Refining a minibinder against a PfkB-family carbohydrate kinase

The target, a PfkB domain-containing carbohydrate kinase from Lactobacillaceae: MSKKHVVGLGDNVVDYYQNQNVKYPGGNAVNFSVFAPKQLVDSYYVGSLAKDDDGELILNSLKNENVNTSFCNRINAKTEKTFVNIVDGDRQFIDSIRGARQLPSLDEPDLMKILDSALVVYSACHANSENAIAKLHQRGILIAYDFSEMAKYHTTEYLNQVAKNVDIAQFSLSEAKADDMERILTQCMRLNTVFVLFTNGGEPPLLFDCNQRKKYVGQVQYDSEPIDTMGAGDTFFANLVVYLLTKAKDLKNISEEDINESLTKAALAAAKTIRQKGSFGHGIKITK

The starting binder, 64 residues long: MTPRERLALHKRLARYLEWPDYINGDDDSVESVRATPRPEGFAVRITYKDGSVEEFLFTKDSPQ

The site centred on a target strand running through Phe93 to Arg98. In the starting model, binder residues 31 to 35 paired with it through backbone hydrogen bonds, while the binder's first helix lay across Asp90, Gln92 and Phe93 and reached Met150 and Lys152. The binder loop between helix and strand met the target's Arg98, Arg101 and His126.

All structures and binding effects here come from computation, not measurement. Each variant was built on the best design so far, called the parent, and compared with it.

1. Versus the parent, asparagine in place of His10 was predicted to bind better. Like the histidine, this helix residue packed against the target's Gln92 and Phe93 and hydrogen-bonded to the Phe93 backbone. Nearby, the binder's Leu7 gained contact with Gln92, while its Pro20 left Phe93. The smaller amide may have let the helix settle differently, though the contacts offered no clear cause. Asn10 was carried forward.

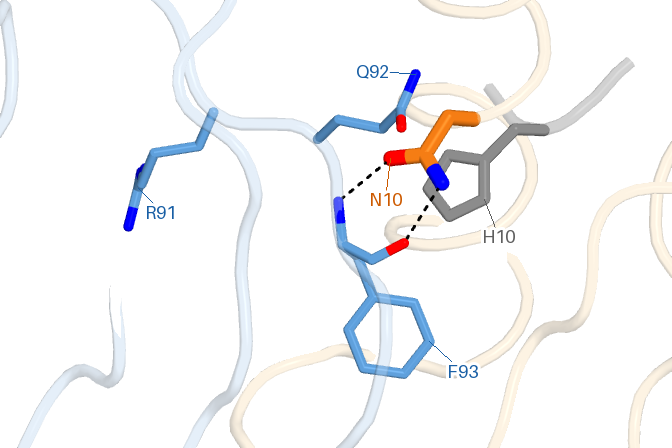
Asparagine in place of His10 beside the target's Arg91, Gln92 and Phe93, with the old side chain gray, the new one orange and target residues blue. In every panel, a dashed line is a polar contact in that particular model; the text goes by what most predictions agree on, which may be fewer bonds.

2. Glutamate in place of Trp19 greatly improved predicted binding. The tryptophan had rested on the target's Phe93 and Ser96. The glutamate lay against Met150 and Lys152 instead, hydrogen-bonding to Lys152 through both its side chain and its backbone. The binder's Glu18 traded its Lys152 salt bridge for a backbone hydrogen bond and bonded to His126, while Asp21 let go of His126 and bonded to Arg98. A carboxylate is a good acceptor for exposed backbone NH groups, which probably helped anchor this new arrangement. Glu19 was kept.

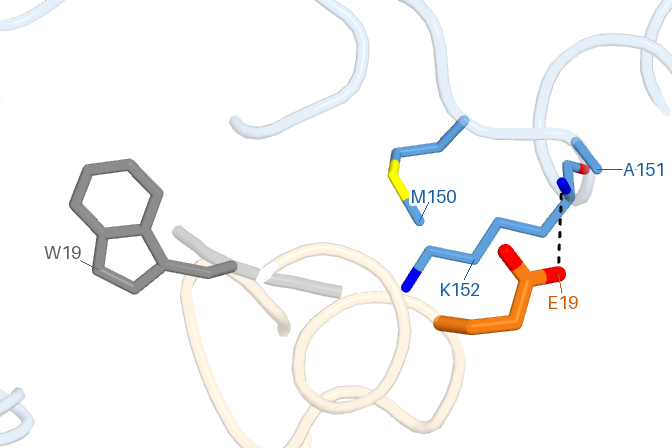
Glutamate in place of Trp19 near the target's Met150, Ala151 and Lys152, with the old binder laid onto the new pose.

3. Here histidine in place of Arg15 kept modelled binding about steady. Both side chains packed on the target's Met150 from the binder's helix, suggesting that this contact did not need arginine's length or charge. The parent stayed as it was.

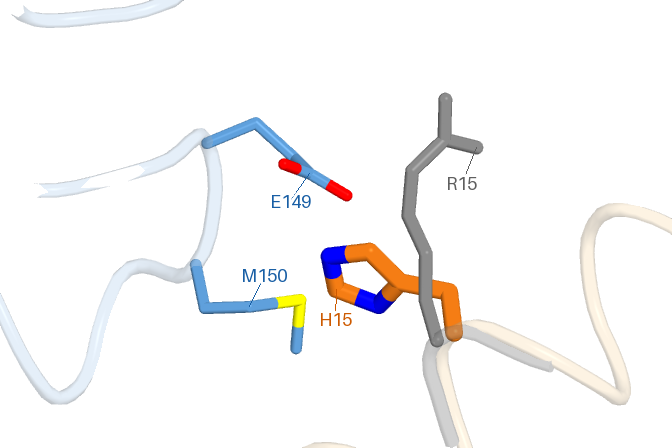
Histidine in place of Arg15, shown with the target's Glu149 and Met150.

4. With tyrosine in place of Leu7, glutamine in place of Glu18, tyrosine in place of Asp21 and methionine in place of Tyr22, computed affinity declined steeply relative to the parent. The model could not place this variant reliably. In the parent, Leu7 had touched the target's Asp90 and Gln92, Glu18 had engaged His126, Met150 and Lys152, and Asp21 had formed a salt bridge with Lys152. Residues 21 and 22 had also held Arg98 through their backbones. Added bulk or lost negative charge might have hurt, but no single substitution could be blamed, and all were dropped.

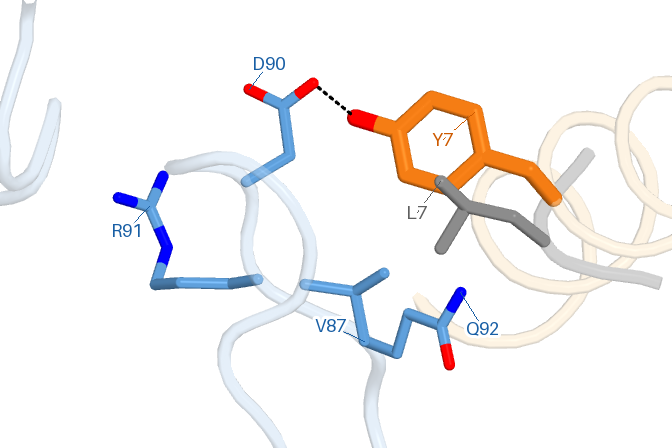
Tyrosine in place of Leu7, shown with the target's Val87, Asp90, Arg91 and Gln92.

5. Should alanine be put in place of Ser29, the prediction ran, recognition of the target would deteriorate sharply. Neither residue made a lasting contact with the target, yet the binder shifted. Its Glu18 and Glu19 lost hydrogen bonds to Lys152, and a new salt bridge from Asp27 to the target's Arg101, along with Val30 packing on Arg98, did not compensate. Serine's hydroxyl may have helped hold the binder loop in shape, so a residue outside the interface could still matter. Ser29 stayed.

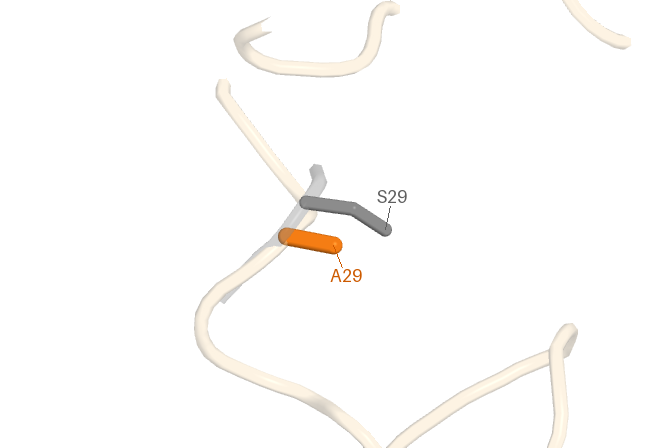
Alanine in place of Ser29, with no target residue close enough to be drawn.

6. Alanine in place of Arg15, asparagine in place of Asp21, glutamine in place of Asn24 and leucine in place of Arg34 together weakened predicted binding severely. No dependable pose emerged. Arg15 had packed on the target's Met150, and Asn24 had only grazed Glu80, Arg101 and His126. Asp21 and Arg34 had formed salt bridges with Lys152 and Asp95, respectively, which neutral replacements could not supply. That was a plausible cost, though the four effects could not be separated. The variant was set aside.

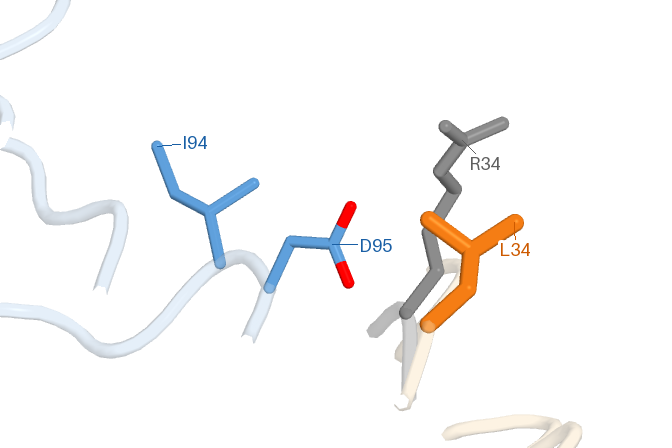
Leucine in place of Arg34, shown with the target's Ile94 and Asp95.

7. Against the parent, aspartate in place of Tyr22 with glutamine in place of Ile23 was expected to bind far worse. Tyr22 had bonded to the target's Arg98 through its backbone, and Ile23 had packed on Phe93 and Ser96. Neither replacement stayed in touch with the target. The pose moved, and the binder's Glu19 and Asp21 lost their hydrogen bonds to Lys152 and Arg98, respectively. Polar glutamine was probably a poor match for the Phe93 ring, although the aspartate may have contributed. Neither was kept.

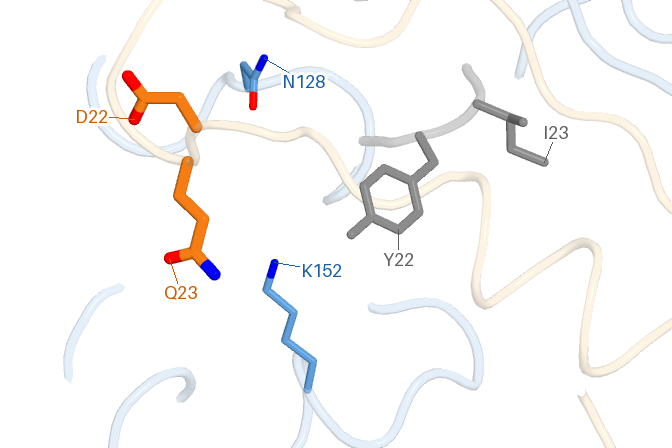
Glutamine in place of Ile23 and aspartate in place of Tyr22, with the target's Asn128 and Lys152 and the old binder laid onto the new pose.

8. Glutamate in place of Arg4 had essentially no effect on predicted binding. This position, early in the binder's helix, had no persistent target contact with either side chain, which likely explained why it tolerated a charge reversal. The parent kept Arg4.

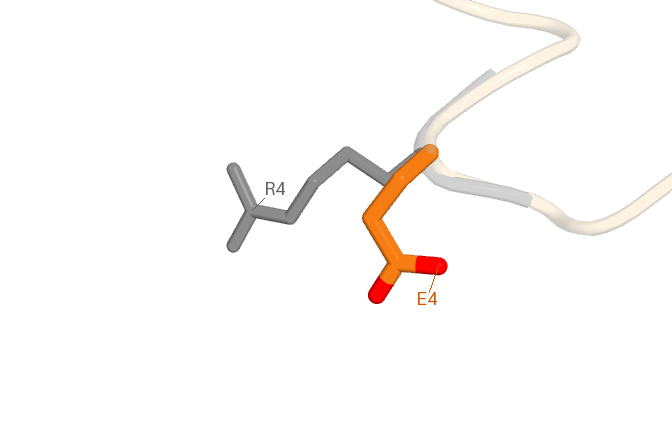
Glutamate in place of Arg4, with no target residue near enough to appear.

9. Here histidine in place of Arg15, glycine in place of Asp21, threonine in place of Asp26 and aspartate in place of Glu31 raised modelled binding. His15 still packed on the target's Met150, and Thr26 took over the contact with Asn128. Gly21 gave up the Lys152 salt bridge but retained the backbone bond to Arg98, so that bridge was dispensable in this setting. Asp31 preserved the strand pairing with Arg98 and added a salt bridge to Lys78. Elsewhere, the binder's Glu19 gained packing and a hydrogen bond at Ala151, and Val30 settled onto Arg98. His15 alone had been neutral earlier, which pointed toward the other three without singling one out. All four were carried forward.

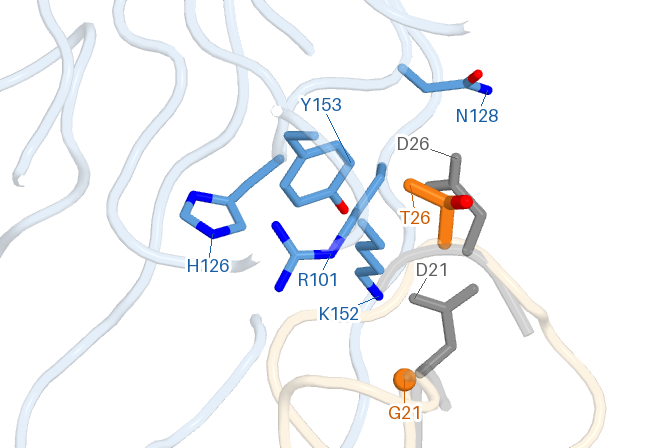
Threonine in place of Asp26 and glycine in place of Asp21, among the target's Arg101, His126, Asn128, Lys152 and Tyr153.

10. For the variant with proline in place of Leu17 and glutamate in place of Asp28, computed affinity fell far below the parent's. Its placement on the target was uncertain. Leu17 had packed on the target's Phe93, whereas Asp28 had only brushed Arg98. Proline lacks the backbone NH that a helix relies on and could have disturbed both the helix and its packing, but it was not tested alone. Both substitutions were discarded.

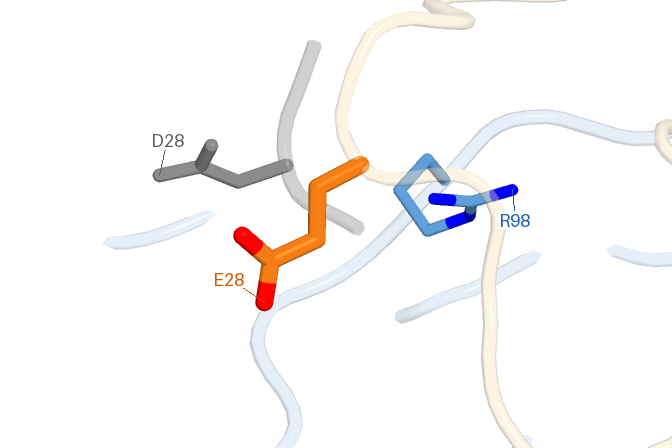
Glutamate in place of Asp28 near the target's Arg98, with the variant laid onto the parent's pose.

11. Were aspartate put in place of Val30 and histidine in place of Ser32, recognition was predicted to deteriorate greatly. The model found no convincing complex. Val30 had packed on the target's Arg98 and Ser32 on Ile97, right where the two strands paired. A charge at the first position or a bulky ring at the second may have spoiled that close fit. The parent was retained.

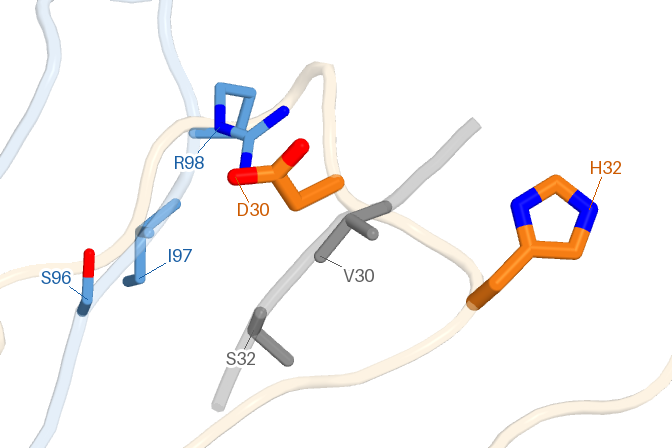
Histidine in place of Ser32 and aspartate in place of Val30 along the target's Ser96, Ile97 and Arg98, with the variant laid onto the parent's pose.

12. Asparagine in place of Asp27, in the binder's loop, drastically weakened computed binding. This variant also lacked a reliable pose. Asp27 had bonded to the target's Arg98 through its backbone, which asparagine could do too, so that contact did not explain the loss. The carboxylate may have stabilised the loop or complemented the positive charge of Arg98 and Arg101. Asp27 stayed.

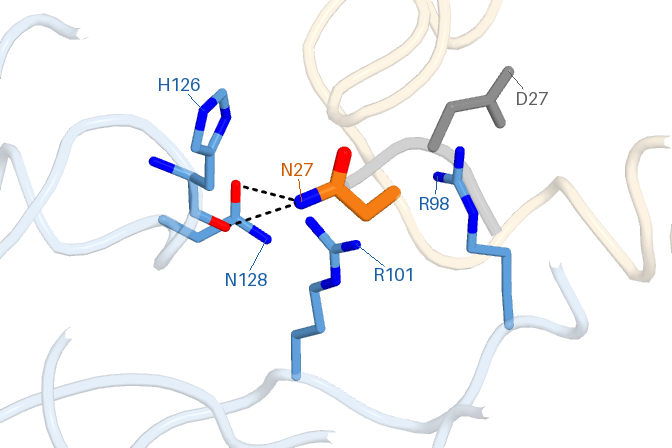
Asparagine in place of Asp27, shown with the target's Arg98, Arg101, His126 and Asn128.

13. Versus the parent, isoleucine in place of Pro20 with alanine in place of Tyr22 was predicted to bind better. Ile20, like the proline, only skimmed the target's Lys152. Ala22 kept the backbone bond to Arg98, so the tyrosine ring was not needed for it, and the binder's Thr26 gained contact with His126. The pair may have eased the transition from helix to loop, but the contacts said little about why it helped. Both were kept.

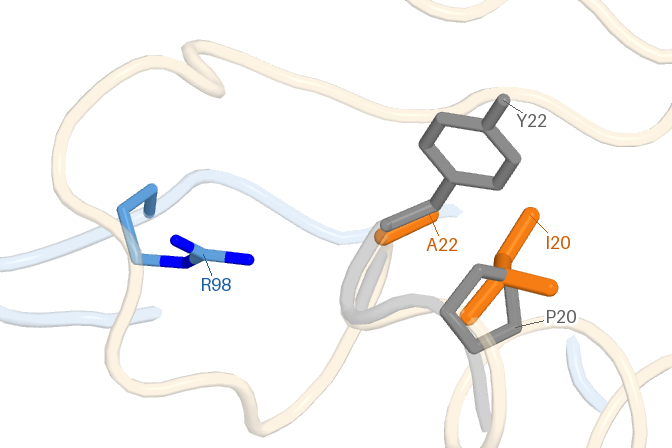
Alanine in place of Tyr22 and isoleucine in place of Pro20, shown with the target's Arg98.

14. Arginine in place of Glu19 weakened predicted binding. It still packed on the target's Met150 and bonded to Lys152 through its backbone. However, it lost the packing on Ala151 and Lys152 and the side-chain hydrogen bonds to their backbones. Arginine, like tryptophan, donates hydrogen bonds from its side chain, so the three residues tried here suggested a preference for an acceptor. Glu19 stayed.

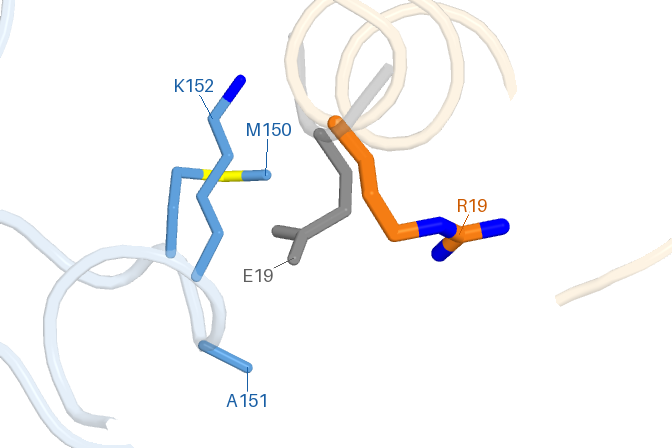
Arginine in place of Glu19, shown with the target's Met150, Ala151 and Lys152.

The best design overall was variant 13, which carried Asn10, His15, Glu19, Ile20, Gly21, Ala22, Thr26 and Asp31. It had a confidently modelled interface and was predicted to bind far better than the start.

Its sequence: MTPRERLALNKRLAHYLEEIGAINGTDDSVDSVRATPRPEGFAVRITYKDGSVEEFLFTKDSPQ

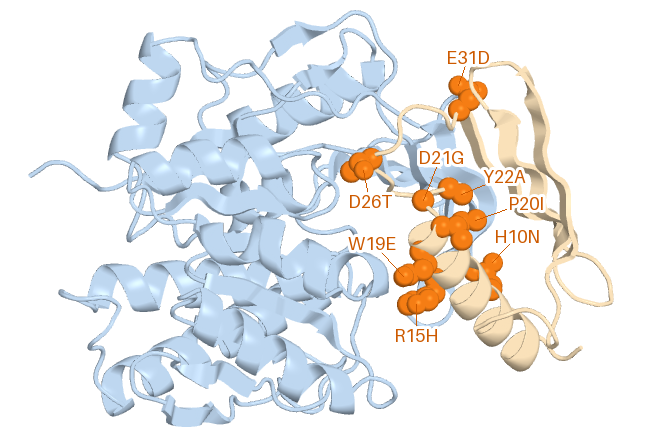
The final complex, with the target pale blue, the binder pale orange and side chains that differ from the start as orange spheres.

For this target, the predictions favor a binder strand whose residues 31, 33 and 35 pair with the target's Arg98, Ser96 and Ile94. Alongside that pairing, the best model used Asp31 opposite the target's Lys78, Arg34 opposite Asp95, and compact Val30 and Ser32 against Arg98 and Ile97. The binder's nonpolar Leu17, Ile23, Val33 and Ala35 covered Phe93, and its Lys11 met Asp90.

In the binder's helix, the clearest preferences were a small amide at position 10, bonded to the target's Phe93 backbone, and glutamate at 19, bonded to the backbone of Ala151 and Lys152. Position 15 accepted arginine or histidine, and position 4 either charge. The loop gripped Arg98 largely through its backbone, with glycine and alanine sufficient at 21 and 22.

The predictions argue against tryptophan or arginine at binder position 19, asparagine at 27 and alanine at 29. Less certainly, because these came with other substitutions, they discourage proline at 17, a polar residue at 23, charge at 30, bulk at 32 and removal of the positive charge at 34.